# Designing a minibinder for a Microbacterium Ig-like domain-containing protein

The target is an Ig-like domain-containing protein from Microbacterium.

Target sequence: MLRALDPAESPASDAYRVPWHVDRDDPAHPLIVNESPDALTYVRIHVADGDHAPDRESWGRMGPGESRELCLCGCDLDDTTVTITWFRADGELEWAWAFVL

Starting binder sequence: GLNFEYAFNVKQTEGELVAIIQQEENEDGLAFIAMLFEISPGEYRAIILTELNGREQTFEIDIKAKSIKEAINKLKEVLFSDELLEAVKEALQ

Predicted complex (target, then binder):
Amino acid sequence: MLRALDPAESPASDAYRVPWHVDRDDPAHPLIVNESPDALTYVRIHVADGDHAPDRESWGRMGPGESRELCLCGCDLDDTTVTITWFRADGELEWAWAFVL
Amino acid sequence: GLNFEYAFNVKQTEGELVAIIQQEENEDGLAFIAMLFEISPGEYRAIILTELNGREQTFEIDIKAKSIKEAINKLKEVLFSDELLEAVKEALQ
């Protein structure tokens, strides 16, 4: 069941600002933009929709200003969470961020 | 406190991150960020960062599920039921 972790077991807080902007003009096809000045690598998208199996997409490298469209057709948008994972260029740390529509 | 404007570093945990579920502070004062990891087929672990009225507590829960979807649903039942709130209150007493 739930196990409370000691502070030494807990992930460290981070000060790295989310590099992503999500354009929701069409919520079924949000546009995800790397608005940082840095290339981001091993970019992966995870879509969780309550009753549907989650999708995973590998987007690879996204340079500064690059955008990609995500198709959420058939998803229940009110119950959908999108998670992005990536590495910074030359970085060893994997970063994550999640958003709703 | 929890910062939803910043990316989270996931390198410190085992497995592959497959979902993040989060809630800003609600009327009970509870906020959380839950990260779900696939350790191996059928075995999942969630790390749940919580904050209750300015006090932080992190939890771990193991979930067995036949799919990522089932694992997410089981995690949501924990997160959005009284189970999480009560665990946080107990840990912080």

Every structure and every change in binding described here comes from calculation, not from measurement.

## The binder's N-terminal loop and sheet

What does N9M+F59L+E60V do to the starting binder? Loop residue N9 rests on target W95. In strand 4, F59 covers target L2, R3 and A4, while E60 touches target L5 and holds R3 through a backbone hydrogen bond and a salt bridge.

Prediction: The mutant is disfavored by the calculation and cannot be placed reliably on the target. Valine cannot form E60's salt bridge, but any of the mutations could be responsible.

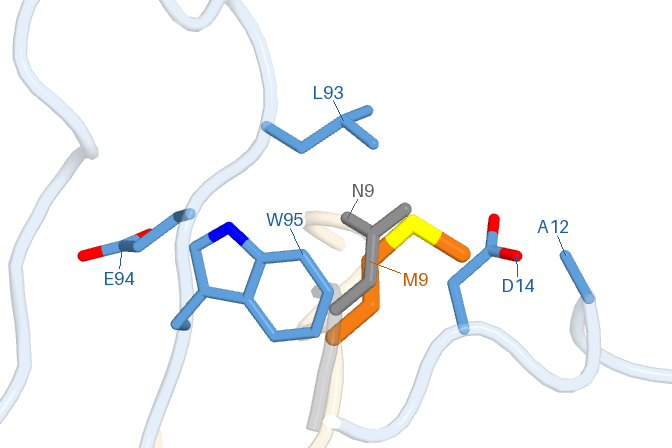
N9M near target L93, E94 and W95, with the old side chain gray, the new one orange and target residues blue. Throughout, dashed lines are the polar contacts of just the one model drawn; only those that persist from model to model count as bonds in the text.

How does F8I+I20V+E38T compare with the parent sequence, the best design so far? F8 touches target P11 and pairs its backbone with A96. I20, in strand 1, contacts target T83 and A98, and E38, in strand 2, forms a salt bridge with target R56.

Prediction: Computed binding is about unchanged, and the parent sequence stays. I8 keeps its backbone bond, but V20 loses a hydrogen bond to target T83, and T38 gives up the salt bridge. Gains and losses may cancel.

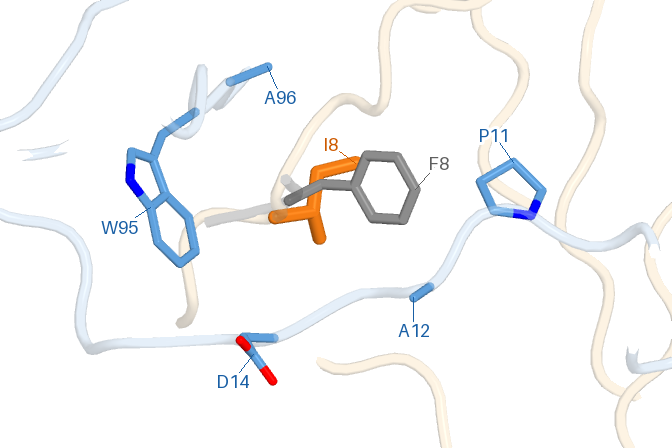
F8I beside target P11, W95 and A96.

What about Y6I+I20N? The ring of Y6 lies across target A15, Y16 and R17, and I20 sits against target T83 and A98.

Prediction: The mutant scores level with the parent sequence and is not kept. I6 reaches only target A15, and N20 only A98, suggesting that neither original side chain is essential.

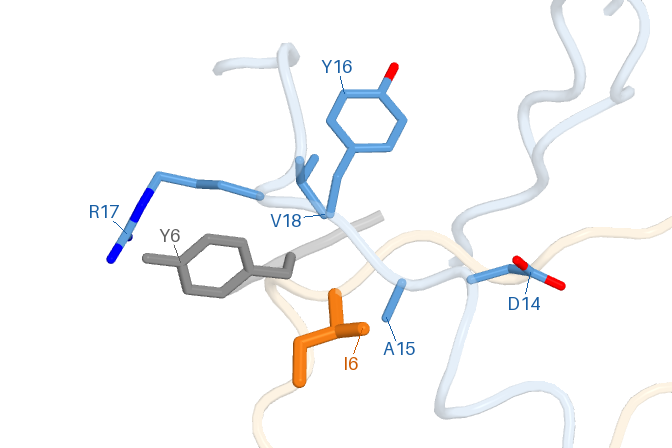
Y6I beside target A15, Y16 and R17.

How does A7I+K69L fare? A7 pairs its backbone with target Y16 and tucks its methyl group among Y16, W86 and W95. K69, in helix 1, touches target D51 and H52 and hydrogen-bonds to the D51 backbone.

Prediction: The modelled interface deteriorates, and no dependable pose emerges. Isoleucine may crowd the aromatic pocket, and leucine cannot donate lysine's side-chain hydrogen bond. This mutant cannot separate the two effects.

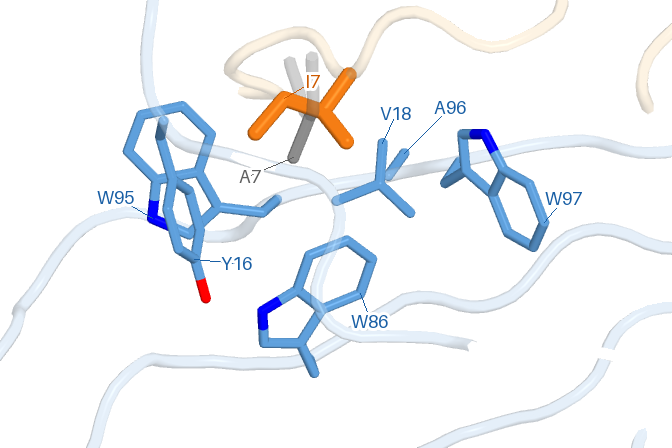
A7I among target Y16, W86 and W95.

What happens with F8I alone, replacing the ring that touches target P11?

Prediction: Computed binding goes up, and this mutant becomes the parent sequence. I8 keeps the backbone bond to target A96 and gives up P11, so the contacts do not explain the gain. A beta-branched residue may suit the extended backbone here.

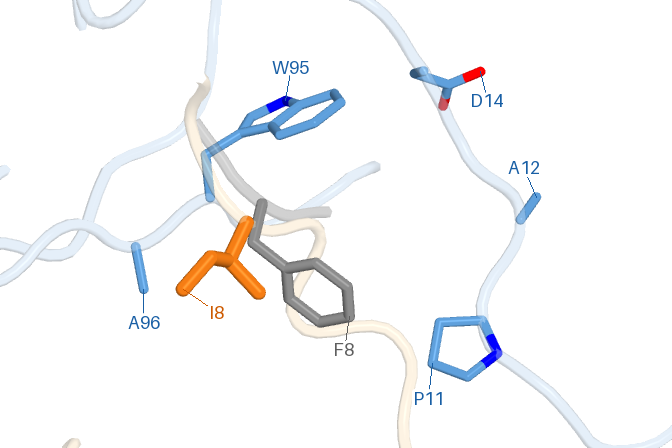
F8I with target P11, W95 and A96.

Where does I8V+L17S+E60D lead? I8 pairs with target A96, L17 in strand 1 grazes target H46, T83, T85 and A96, and E60 holds target R3 and L5.

Prediction: The mutant scores far below the parent sequence. V8 and D60 preserve their contacts, but S17 makes no lasting ones. The loop also rearranges: N9 gains hydrogen bonds to target D14 and E94, while V10 lets go of E94. Losing leucine's bulk may contribute, though no mutation is isolated.

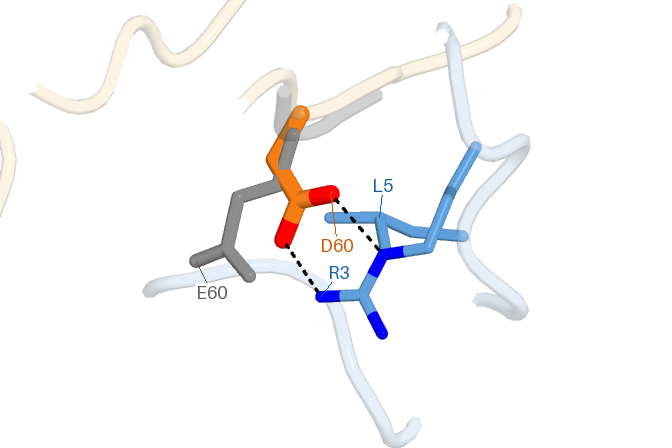
E60D beside target R3 and L5.

Does E5D make a difference? Loop residue E5 pairs its backbone with target V18 and, in the current model, forms a salt bridge with target R17.

Prediction: The calculation is essentially indifferent, and E5 stays. The shorter aspartate keeps the backbone bond but loses the salt bridge, which therefore seems to add little.

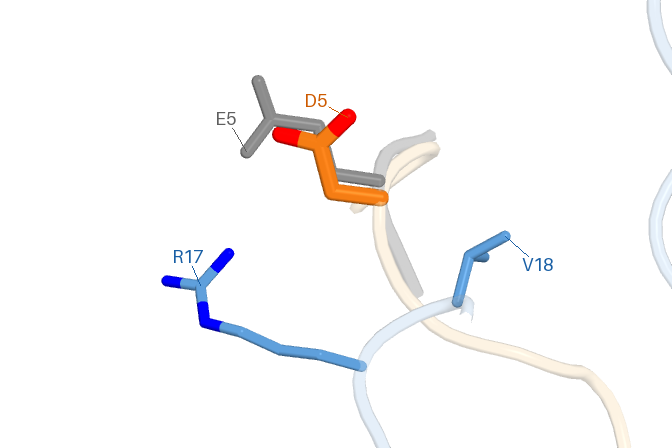
E5D beside target R17 and V18.

What follows from I8F+V10K? I8 pairs with target A96, while V10 pairs its backbone with target E94 and leans on E94 and A96.

Prediction: Computed binding drops sharply. The backbone bonds survive, and K10 forms a salt bridge with target E94, but it leaves A96 and brings positive charge close to target R44. That repulsion probably adds to the cost of undoing F8I.

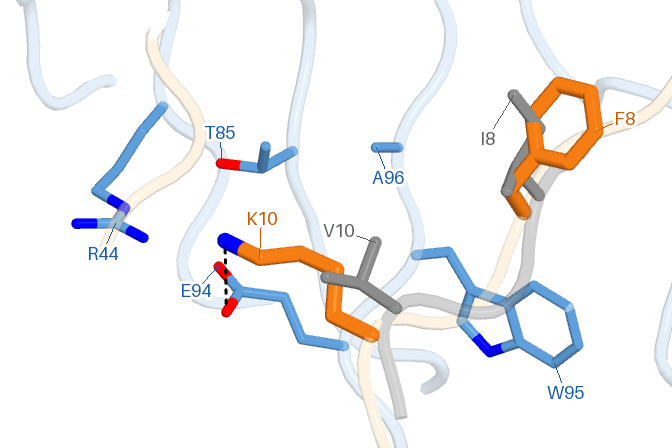
V10K and I8F near target R44, E94 and A96.

How does the loop respond to Y6M+A7V+N9F? Y6 spans target A15 to R17, A7 sits among target Y16, W86 and W95, and N9 touches target L93 and W95.

Prediction: The mutant is strongly disfavored by the calculation, despite added contacts. M6 keeps tyrosine's partners, V7 also reaches target V18 and W97, and F9 adds target D14, while V10 loses its hold on the E94 side chain. The extra contacts at position 7 may reflect crowding.

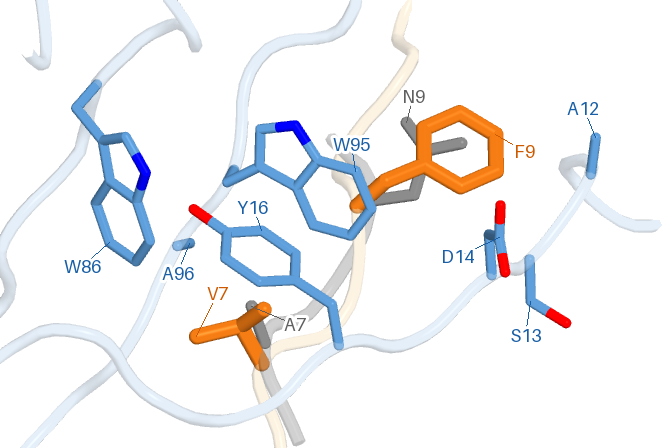
A7V and N9F near target D14, Y16, W86 and W95.

What does I8V+L49D bring? I8 pairs with target A96, and L49, in strand 3, rests against target P11.

Prediction: Computed binding goes down. V8 still holds target A96, but D49 leaves P11 and only brushes S10. Replacing a hydrophobic contact with a charge is a plausible cause, although valine may also cost something.

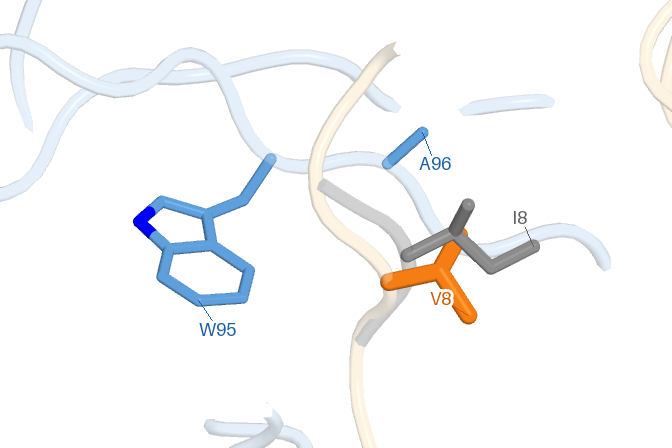
I8V beside target W95 and A96.

## Helix contacts and the adjoining loop and strands

What is the effect of V78W, at a helix 1 position that touches target L2?

Prediction: The modelled interface is about as good as before, so V78 stays. W78 still meets target L2. Binder D62 gains a backbone bond to target M1, while F59 and I61 lose contact with target R3 and M1, respectively, which looks like an even trade.

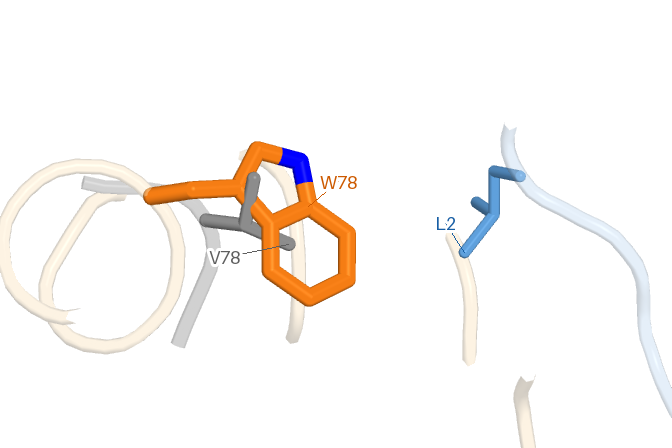
V78W beside target L2.

How does Y6Q+N9Q+V10I compare? Y6 covers target A15 to R17, N9 touches target L93 and W95, and V10 lies against target E94 and A96.

Prediction: The mutant scores above the parent sequence and replaces it. Q6 touches only target A15, while Q9 and I10 keep their predecessors' partners. Isoleucine may fill its site better without adding charge near target R44, but the contacts show no clear cause, and the credit belongs to the set.

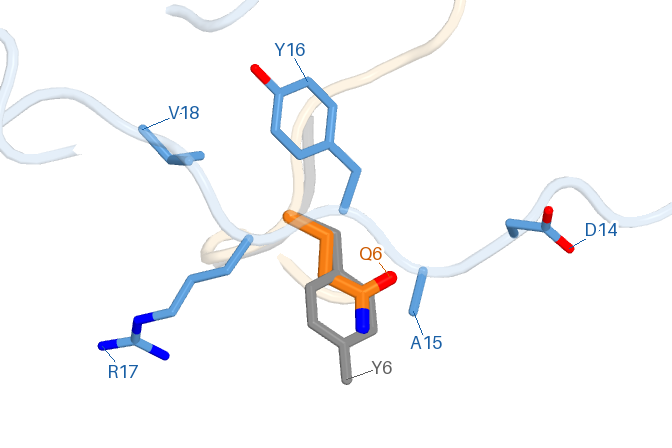
Y6Q beside target A15, Y16 and R17.

What comes of Q22P+I68S? Q22, in strand 1, hydrogen-bonds to the backbone of target A98, and I68, in helix 1, touches target P54.

Prediction: The modelled interface improves, and both mutations are carried forward. P22 rests on target A98, and S68 still meets P54. Binder I20 gains contact with target A96 and K76 bonds to the target D79 backbone, though E16 loses its salt bridge with target R44. Proline may steady the strand, but its effect is not isolated.

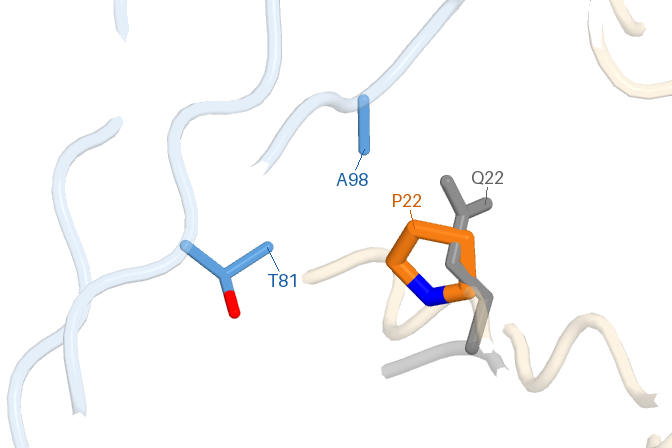
Q22P beside target T81 and A98.

What about I10R+I20Q+E83L? I10 contacts target E94 and A96. I20 touches target T83, A96 and A98, with a backbone hydrogen bond to T83, and E83, in helix 2, grazes target L2.

Prediction: Computed binding falls steeply, and the pose shifts. Q20 bonds to target T81 and T83, and L83 remains peripheral, but A7 loses its backbone pairing with target Y16. Like lysine earlier, R10 forms a salt bridge with target E94 while approaching R44, again suggesting that positive charge fits poorly here.

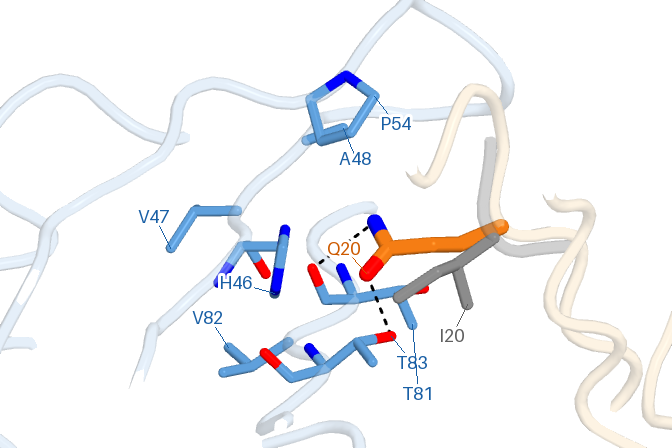
I20Q near target T81 and T83, with the old binder laid onto the new pose.

How does A7F+I61M fare? A7 occupies the pocket of target Y16, W86 and W95, and I61, in strand 4, contacts target M1 and L2.

Prediction: The mutant scores far below the parent sequence, with no trustworthy placement. A phenyl ring is probably too large for the pocket, though M61 could share the blame.

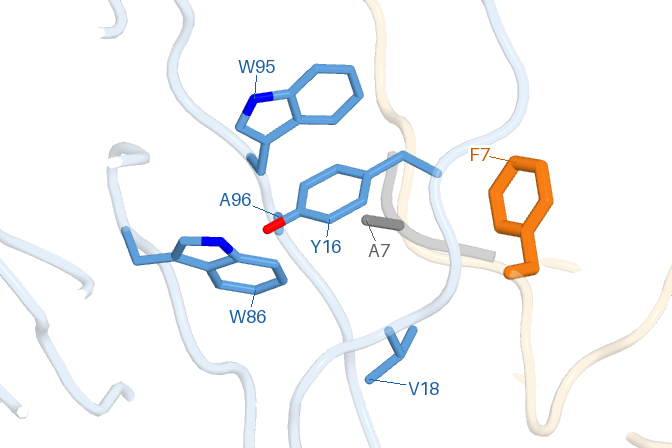
A7F near target Y16, W86 and W95, laid onto the earlier design's pose.

What does L17Y+K69N do? L17 lightly contacts target H46, R56, T83, T85 and A96. K69 lies along target D51 to A53 and bonds to the D51 backbone.

Prediction: The modelled interface deteriorates markedly. Y17 presses against target H46, T83 and T85 and hydrogen-bonds to T83, while binder I20 loses its hold on T83. N69 keeps the D51 bond but otherwise touches only A53. Tyrosine may displace its neighbor, and asparagine covers less of the target loop.

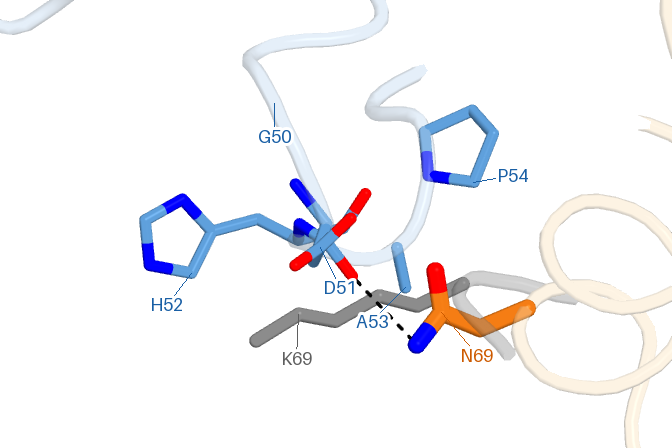
K69N beside target D51, H52 and A53.

## The binder's strands and the target's aromatic pocket

What happens with A19P+F59Y? A19, in strand 1, just reaches target T83, and F59 covers target L2, R3 and A4.

Prediction: The calculation strongly disfavors the mutant. Y59 keeps the same partners and P19 meets target A48 and P54, but P22 leaves target A98 and K69 loses its bond to target D51. Proline at this position may distort the strand, although the added hydroxyl at 59 is not tested separately.

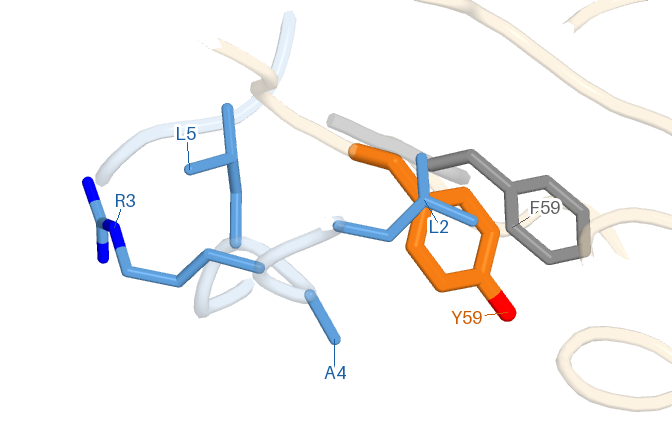
F59Y beside target L2, R3 and A4.

What does A7I do by itself, at the site enclosed by target Y16, W86 and W95?

Prediction: Computed binding goes down by a large margin, and the binder has no reliable pose. This mutation is enough to do the damage. Together with the valine and phenylalanine mutants, it suggests that the pocket has little room beyond a methyl group.

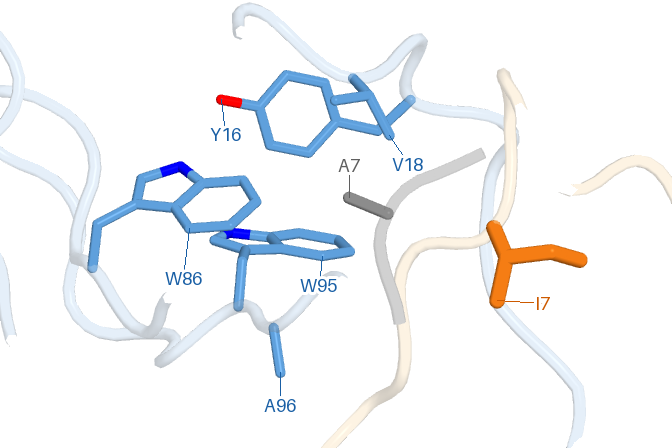
A7I among target Y16, W86 and W95, laid onto the earlier design's pose.

How does I20G+S68E compare? I20 touches target T83, A96 and A98 and bonds to T83 through its backbone, while S68 sits against target P54.

Prediction: The mutant is favored by the calculation and becomes the parent sequence. G20 makes backbone hydrogen bonds to target T81 and T83, and E68 keeps P54 while adding a salt bridge with target R56. Binder E16 regains target R44, and L17 engages target H46 and R56. Glycine may let the strand settle closer while glutamate complements the arginine, but neither is tested alone.

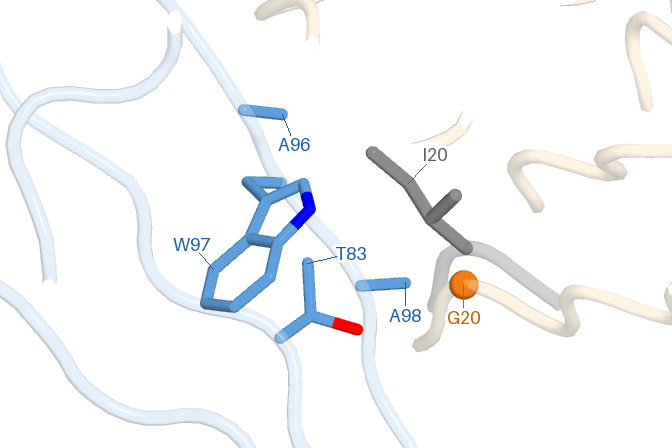
I20G near target T83, A96 and A98.

## What the target wants from a binder

The best design carries Y6Q+F8I+N9Q+V10I+I20G+Q22P+I68E. It scores far above the starting binder, with a confidently predicted interface.

Final binder sequence: GLNFEQAIQIKQTEGELVAGIPQEENEDGLAFIAMLFEISPGEYRAIILTELNGREQTFEIDIKAKSEKEAINKLKEVLFSDELLEAVKEALQ

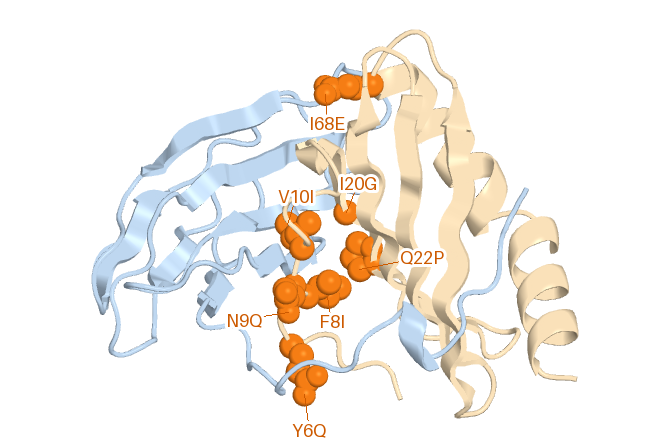
The final complex, with the target pale blue, the binder pale orange and side chains that differ from the start as orange spheres.

The predictions favor a binder loop whose backbone at positions 5, 7, 8 and 10 pairs with target V18, Y16, A96 and E94. They prefer alanine at 7, isoleucine over phenylalanine at 8, and an uncharged, branched side chain at 10. Glutamine is accommodated at 6 and 9.

Along strand 1, the favored combination is leucine at 17, glycine at 20 and proline at 22, with binder E16 and helix residue E68 pairing with target R44 and R56. Binder K69 holds the target loop at D51. Strand 4 pairs with the target's N-terminus, where binder E60 meets R3 and hydrophobic F59, I61, V78 and L84 gather around target L2.

The clearest things to avoid are bulk at position 7 and, with less direct evidence, positive charge at 10. Serine or tyrosine at 17, proline at 19, aspartate at 49 and replacements of K69 appear only in disfavored combinations, so they call for caution. Extra contacts alone do not reliably raise predicted binding.